# Refining a nanobody against a Nocardia fluminea protein, one swap at a time

The target was DNA-directed RNA polymerase subunit beta from Nocardia fluminea, possibly a single domain of it: MTGRITMRAGLVGAVMMPIELAHRVRTTLDVRGVAPLPIIGHPRATMWTFLVRGDIVPVGDPAEVARLWAARVVVIRDGDIALPSPAPDPLMIRTWISPAISAFRPSGSVVLECARQCLAGQPRR

The starting nanobody was: QVKLQESGGGLVQPGGSLRLSCASSVPVSRFYNMGWYRQAPGKQRELVAGIDKRGSTVYADSVKGRFTISRDDAKNTVFLQMNSLTTEDTAVYYCNAILVEGGDVDDYWGQGTQVTVSS

Here is the predicted structure of the unmutated complex.
């Protein structure tokens, strides 16, 4: 609680996903010229959060909902978004993977669709 | 720290039923998602059923109509009712919960409970 920095979702939202998927999404968006991407790491949860514009509409297709669920993709359209604190964080809860250096935020719909595309083309291990 | 404790696994004959429970050390109404995953030997872990904060549910196609996920906020527990079991349902079943509070995300897993369907 002490030292926690938050922002309220609305005009800015979040798309959270496990690191393996997040790497693929970051790489794909970089190739498409959607950069820099503001990304928060959650080392203890092994997830990354993309800060996005709050333009994501609810997914209506049950098969797509199940796929995102199975991939542990989390979409935040309201409520708070916690940011990495400049103060020391001995619990290593949050860190910048790619800091927000400007007001630019990628479209949340674009980030989410990129994640869906990565899941549909998921490579074999 | 959130802890998830599974119970209710065991050995059952084909056509039988089991009810799995996942007890949480914090109110289950706080979780963004809770669900059950399973992993059979030599296979990838797969989603079985999930329930969100609003009570909406999802099911894998292979269990639709046979399994029911439910949430009891008063007991801080999520249940998986498993009916009409077949040998293909044999797996370790894991409870999972995703907590999103203040914009932080945490991903919790139980230790798993074995379900064996065998004649």
């Amino acid at each position: 609680m002490t030292g926690r920095i938050t922002m309220r979702a609305g005009l800015v939202g979040a798309v959270m996903m496990p690191i393996e998927l997040a790497h693929r999404v970051r790489t794909t968006l970089d190739v498409r010229g959607v950069a820099p991407l503001p990304i928060i790491g959650h080392p203890r949860a092994t997830m990354w959060t993309f800060l996005v514009r709050g333009d994501i509409v609810p997914v209506g297709d049950p098969a797509e909902v199940a796929r995102l669920w199975a991939a542990r993709v989390v979409v935040i359209r309201d409520g708070d978004i916690a940011l990495p604190s400049p103060a020391p964080d001995p619990l290593m809860i949050r860190t910048w993977i790619s800091p927000a250096i400007s007001a630019f935020r990628p479209s949340g719909s674009v980030v989410l669709e990129c994640a869906r595309q990565c899941l549909a083309g998921q490579p074999r291990r | 720290q959130v802890k998830l404790q599974e119970s209710g696994g065991g050995l059952v004959q084909p056509g039988g039923s089991l009810r799995l429970s996942c007890a949480s050390s914090v109110p289950v109404s706080r979780f963004y998602n809770m669900g059950w995953y399973r992993q059979a030997p030599g296979k990838q872990r797969e989603l079985v059923a999930g329930i969100d904060k609003r009570g909406s549910t999802v099911y894998a196609d292979s269990v639709k109509g046979r399994f029911t996920i439910s949430r009891d906020d008063a007991k801080n527990t999520v249940f998986l009712q498993m009916n009409s079991l077949t040998t293909e349902d044999t797996a370790v079943y894991y409870c999972n919960a995703i907590l999103v509070e203040g914009g932080d995300v945490d991903d919790y897993w139980g230790q798993g409970t074995q379900v064996t369907v065998s004649s």

Residues are numbered sequentially along each chain, not by an antibody scheme. All structures and changes in binding described here were computed, not measured.

At one end of the site, a target helix presented W69 and A70 to nanobody residues N33, Y37, L47, D52 and V58. In the middle, the target stretch from R72 to I76 met the nanobody's Y32, I98, V100 and D107. At the other end, CDR3 residues E101 to V105 reached the target's M16, H42 and M47 and its charged R4, D80 and R94.

Each trial made one swap in the working design, the best design up to that point, and was compared with it.

## 1. G102→D

Swapping G102→D in CDR3 was predicted to leave binding about the same, so the working design stayed as it was. Like glycine, aspartate hydrogen-bonded through its backbone to target R4. It also rested against R4, but brought a negative charge near target D80. The added contact and the repulsion may have cancelled out.

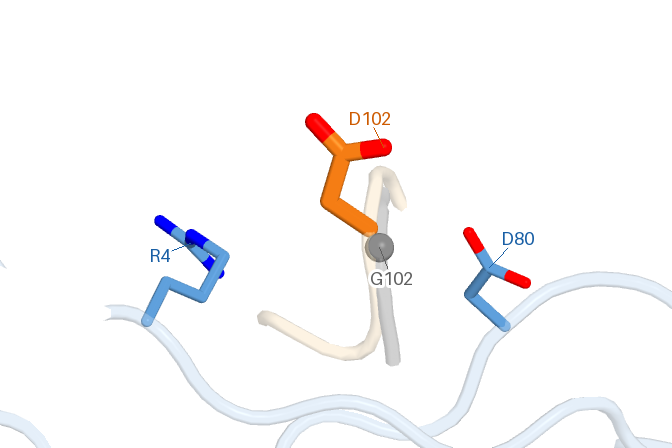
G102→D, with the old residue in gray, the new side chain in orange and target R4 and D80 in blue. Dashes in these pictures mark polar contacts in a single prediction; a bond that most other predictions lack is treated as absent in the text.

## 2. D106→S

The CDR3 swap D106→S made no appreciable difference to predicted binding and was not kept. Neither residue held a consistent contact with the target, which probably explains why the lost charge mattered so little.

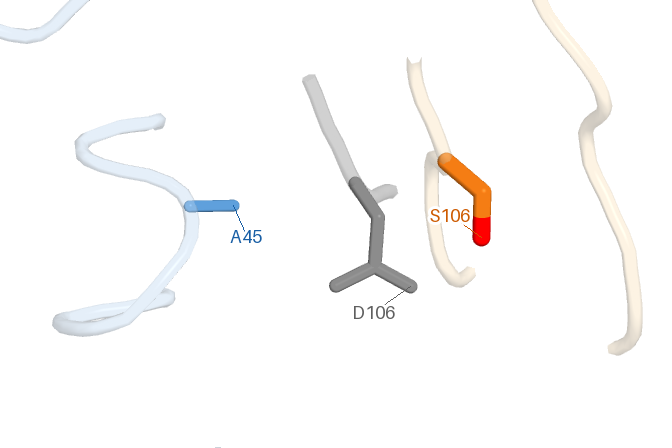
D106→S, shown with target A45.

## 3. N33→R

In CDR1, N33→R was predicted to improve binding and entered the working design. Asparagine had lain against target W69. Arginine kept that contact and added a hydrogen bond to the backbone of target V73, while nanobody Y37 gained contact with target A70. Arginine's length probably let it lie along the aromatic ring and still reach a backbone carbonyl.

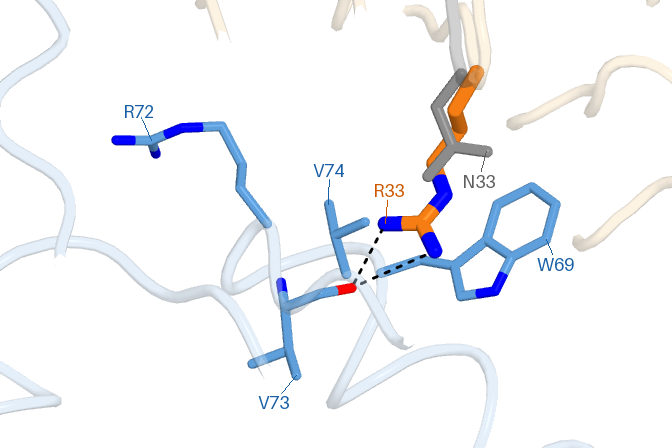
N33→R, shown with target W69, R72, V73 and V74.

## 4. G50→F

G50→F in CDR2 was predicted to impair binding severely and was dropped. Glycine had only grazed target W69. Phenylalanine pressed against it, but nanobody W109 lost its contact with target R72. Two aromatic rings often pair well, yet here the new ring may have taken space that W69 needed and shifted the fit.

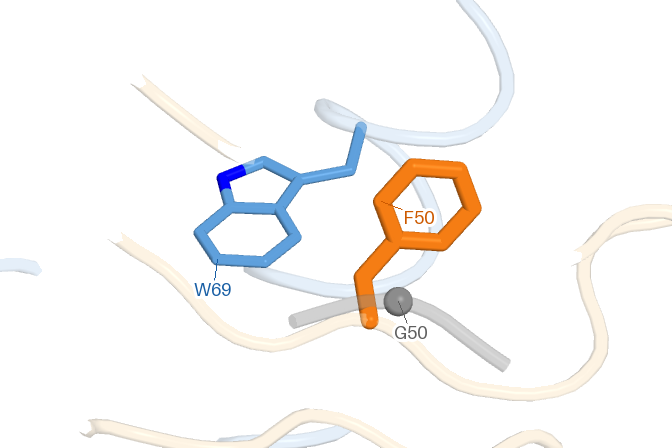
G50→F, shown with target W69.

## 5. G102→I

The swap G102→I was predicted to impair binding greatly, so glycine stayed. The backbone hydrogen bond to target R4 disappeared, and isoleucine merely brushed target R4, D80 and A82. Nanobody I98 also came away from target R72 and V74, and Y37 from target A70. A side chain that branches next to the backbone restricts its shape, which may have displaced the loop.

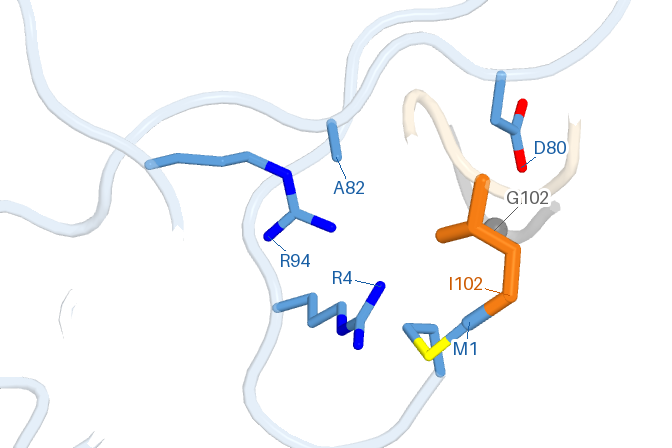
G102→I, shown with target M1, R4, D80, A82 and R94.

## 6. D104→S

D104→S in CDR3 was predicted to impair binding sharply and was discarded. Aspartate had formed salt bridges with target R4 and R94, whereas serine made only glancing contact with target I93 and R94. Nanobody Y37 lost its hold on the target helix, and I98 its contact with target R72. A small neutral group evidently could not replace a negative charge between two arginines.

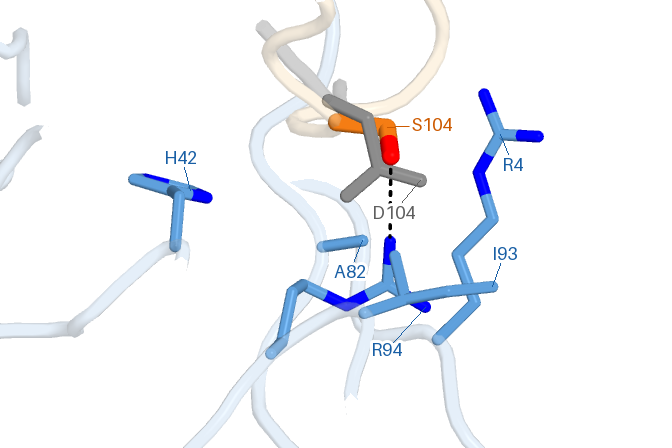
D104→S, shown with target R4, H42, A82, I93 and R94.

## 7. G103→R

The CDR3 swap G103→R was predicted to impair binding and was not carried forward. Glycine had made a backbone-to-backbone hydrogen bond with target A82. Arginine's backbone bonded to target R94 instead, and neighboring G102 lost its bond to target R4. Nanobody V58 gained contact with target V65, but Y37 and I98 lost packing. The long, positive side chain may have rearranged a loop that already lay near two target arginines.

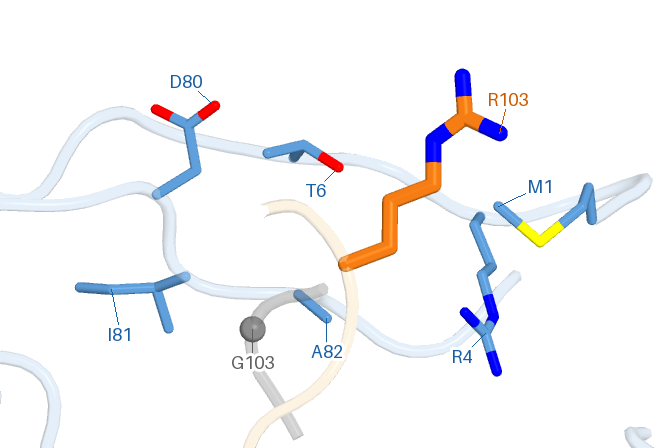
G103→R, shown with target residues including R4, D80, I81 and A82.

## 8. I98→M

I98→M in CDR3 was predicted to impair binding, and isoleucine was retained. Both side chains lay against target R72 and V74, so the local contacts did not explain the result. Farther away, nanobody R33 gained a hydrogen bond to the backbone of target W69, while Y37 lost its own bond there and its contact with target A70. The more flexible methionine may have seated the nanobody differently.

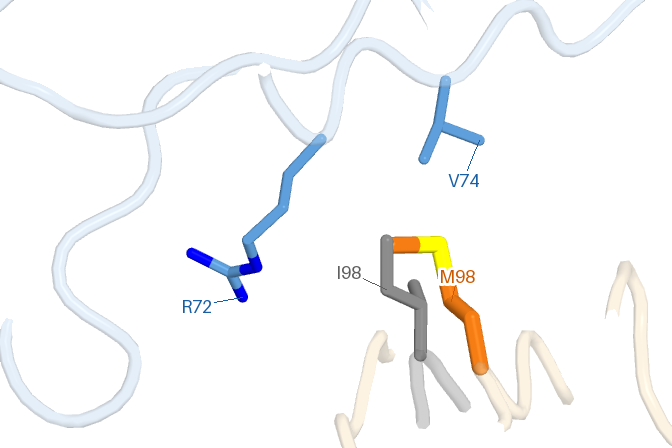
I98→M, shown with target R72 and V74.

## 9. G102→V

With G102→V, binding was predicted to be greatly impaired, and the swap was rejected. Valine lost the backbone bond to target R4 and only skimmed target R94. Nanobody Y32 and V58 gained contacts, but I98, D104 and V105 all lost packing. Since aspartate had been tolerated here, the likely problem with valine and isoleucine was their branched, nonpolar character, more than the loss of glycine itself.

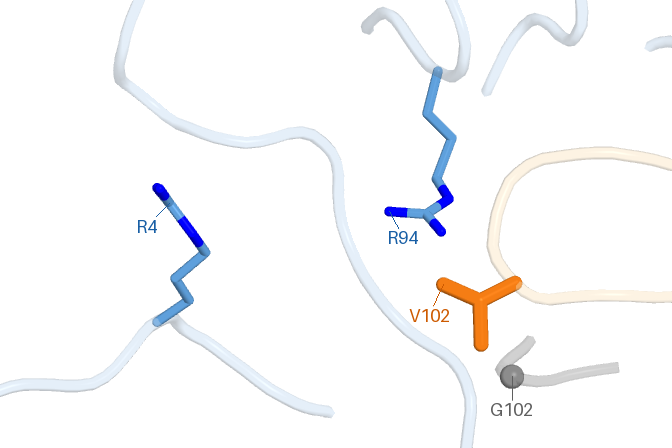
G102→V, shown with target R4 and R94.

## 10. Y32→F

The CDR1 swap Y32→F was predicted to improve binding, and it joined R33 in the working design. Tyrosine had rested on target V74 and hydrogen-bonded to the backbone of target V75. Phenylalanine kept only the packing, so the contacts alone did not account for the gain. One possibility is that the hydroxyl's bond did not repay the cost of removing it from water.

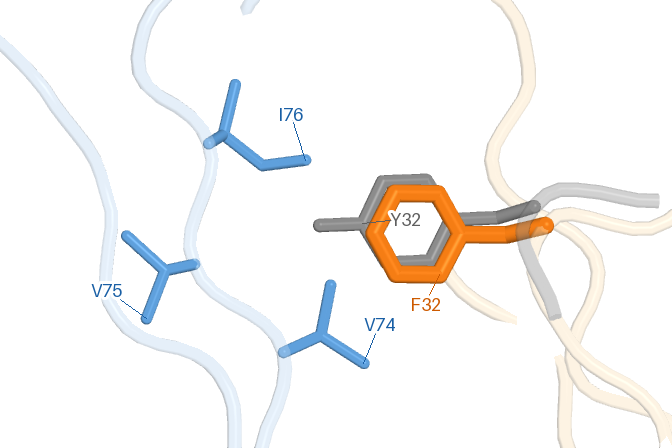
Y32→F, shown with target V74, V75 and I76.

## 11. G50→D

G50→D was predicted to impair binding severely and was set aside. Glycine had sat at the edge of target W69, but the aspartate variant could not be placed reliably on the target, so its contacts were unknown. Burying a charge beside the tryptophan ring would plausibly be costly.

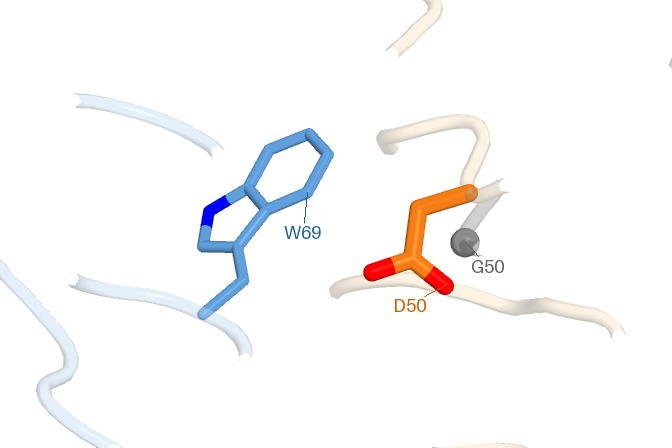
G50→D, shown with target W69.

## 12. G50→R

The opposite charge, G50→R, was also predicted to impair binding severely, and glycine remained. Again, no trustworthy arrangement of the complex emerged. With aromatic, acidic and basic replacements all faring badly, the simplest inference was a lack of room beside target W69.

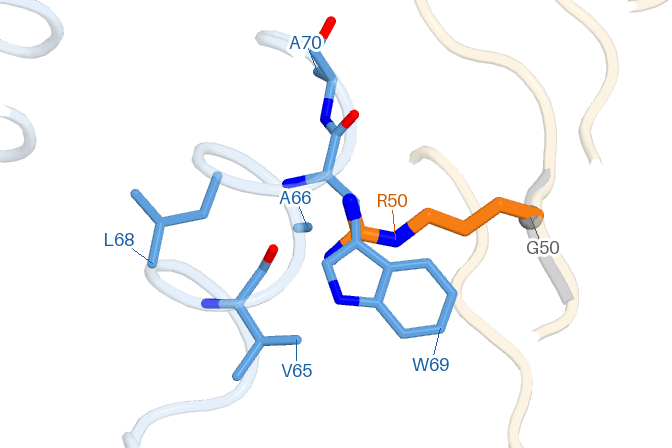
G50→R, with the variant laid onto the earlier design's pose, shown with target V65, A66, L68, W69 and A70.

## 13. R33→N

Restoring the original residue with R33→N was predicted to impair binding greatly, so arginine stayed. Asparagine still touched target W69 but made no bond to the backbone of target V73. Packing was also lost between nanobody Y37 and target A70, and between nanobody D104 and target R94. This mirrored trial 3 and suggested that arginine still mattered with F32 beside it.

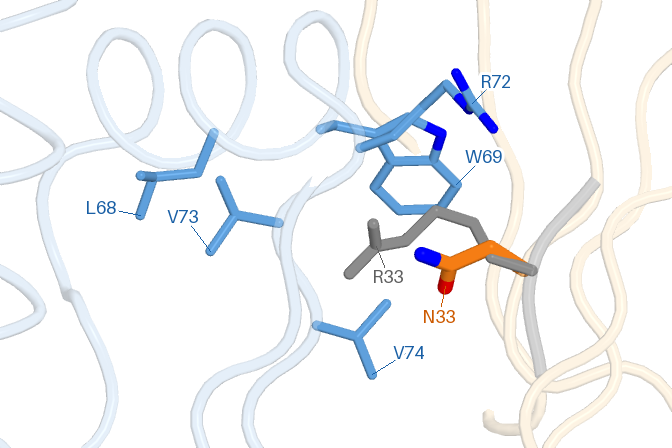
R33→N, shown with target L68, W69, R72, V73 and V74.

## 14. D104→E

D104→E was predicted to impair binding by a wide margin and was not kept. Glutamate preserved the salt bridge to target R94 but not aspartate's packing against it. Nanobody L47 gained contact with target A66, while Y37, I98 and V105 lost theirs with target A70, R72 and H42, respectively. Together with the serine result, this implied that the position needed a short reach as well as a negative charge.

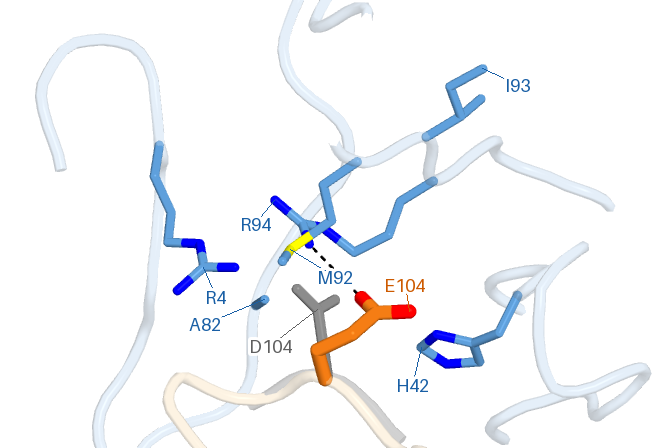
D104→E, shown with target residues including R4, H42, A82 and R94.

## 15. D107→W

In CDR3, D107→W was predicted to impair binding heavily, leaving the working design unchanged. Aspartate had both lain against target R72 and formed a salt bridge with it. Tryptophan kept only the packing. Nanobody I98 also parted from R72, and Y37 from the target helix. An aromatic ring can stack on arginine, but here that seemed a poor substitute for charge pairing.

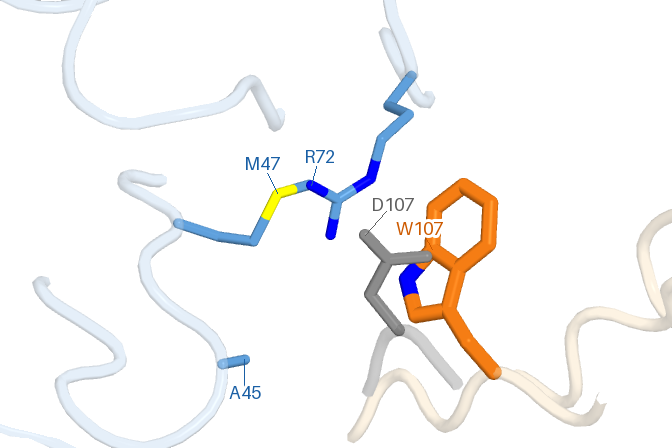
D107→W, shown with target A45, M47 and R72.

## 16. G103→Y

The swap G103→Y was predicted to impair binding strongly and was dropped. In this working design, glycine lay only loosely against target M16, D80, I81 and A82. Tyrosine packed against target A82 and R94 and bonded to R94 through its backbone. Nanobody F32 and L47 gained contacts too, but D104 lost its packing on target R94 and W109 on target R72. As with arginine here, the new contacts may have come at the expense of the loop's fit.

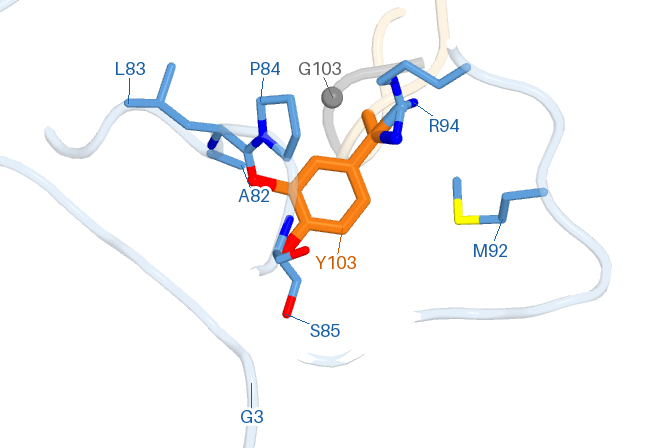
G103→Y, with the old binder laid onto the new pose, shown with target residues including A82, P84, M92 and R94.

## 17. V105→P

V105→P in CDR3 was predicted to improve binding and was carried forward. Proline sat against target M16, H42 and M47 just as valine had, and nanobody V100 gained contact with M16. Proline's ring limits backbone motion, so it may have held the loop in a suitable shape while still offering a nonpolar surface.

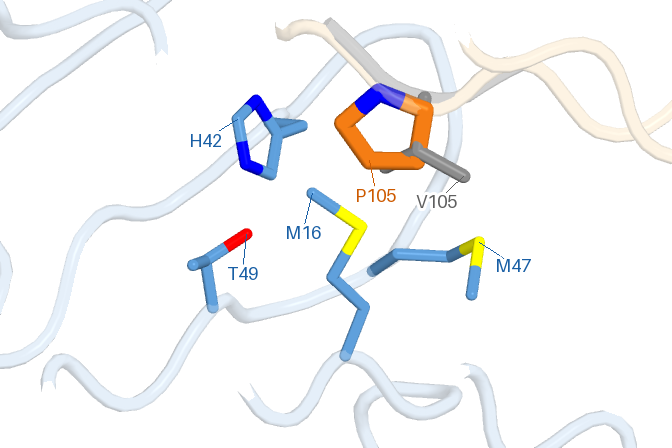
V105→P, shown with target M16, H42, M47 and T49.

## The final design

The best design carried Y32→F/N33→R/V105→P. Together, these swaps were predicted to improve binding greatly over the start, and the interface was modelled with confidence.

Its sequence was: QVKLQESGGGLVQPGGSLRLSCASSVPVSRFFRMGWYRQAPGKQRELVAGIDKRGSTVYADSVKGRFTISRDDAKNTVFLQMNSLTTEDTAVYYCNAILVEGGDPDDYWGQGTQVTVSS

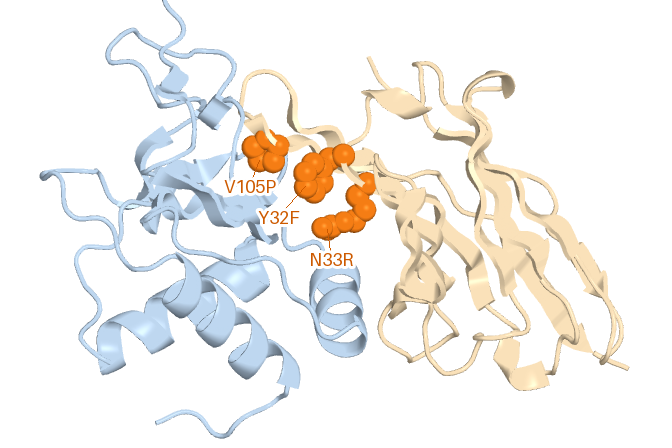
The whole final complex, with the target in pale blue, the nanobody in pale orange and the side chains of Y32→F/N33→R/V105→P as orange spheres.

## What this target wants from a binder

Around target W69 to V74, the predictions favored arginine at nanobody position 33, touching W69 and reaching the V73 backbone. They preferred phenylalanine to tyrosine at 32, and isoleucine to methionine at 98. Nanobody Y37, L47, D52 and V58 lined the target helix, while V100 met target M16 and W109 met target R72, though none of these was varied.

For the target's arginines, the predictions favored nanobody aspartates: D104 for R4 and R94, where even glutamate did not serve, and D107 for R72. Against target M16, H42 and M47, they preferred proline to valine at 105. Position 106 accepted serine with little effect.

The predictions argued against added bulk or charge at nanobody G50, large side chains at G103, and branched nonpolar ones at G102. Several of those swaps made new contacts and still impaired predicted binding. The favored swaps were those that kept their own packing and left the rest of the interface intact.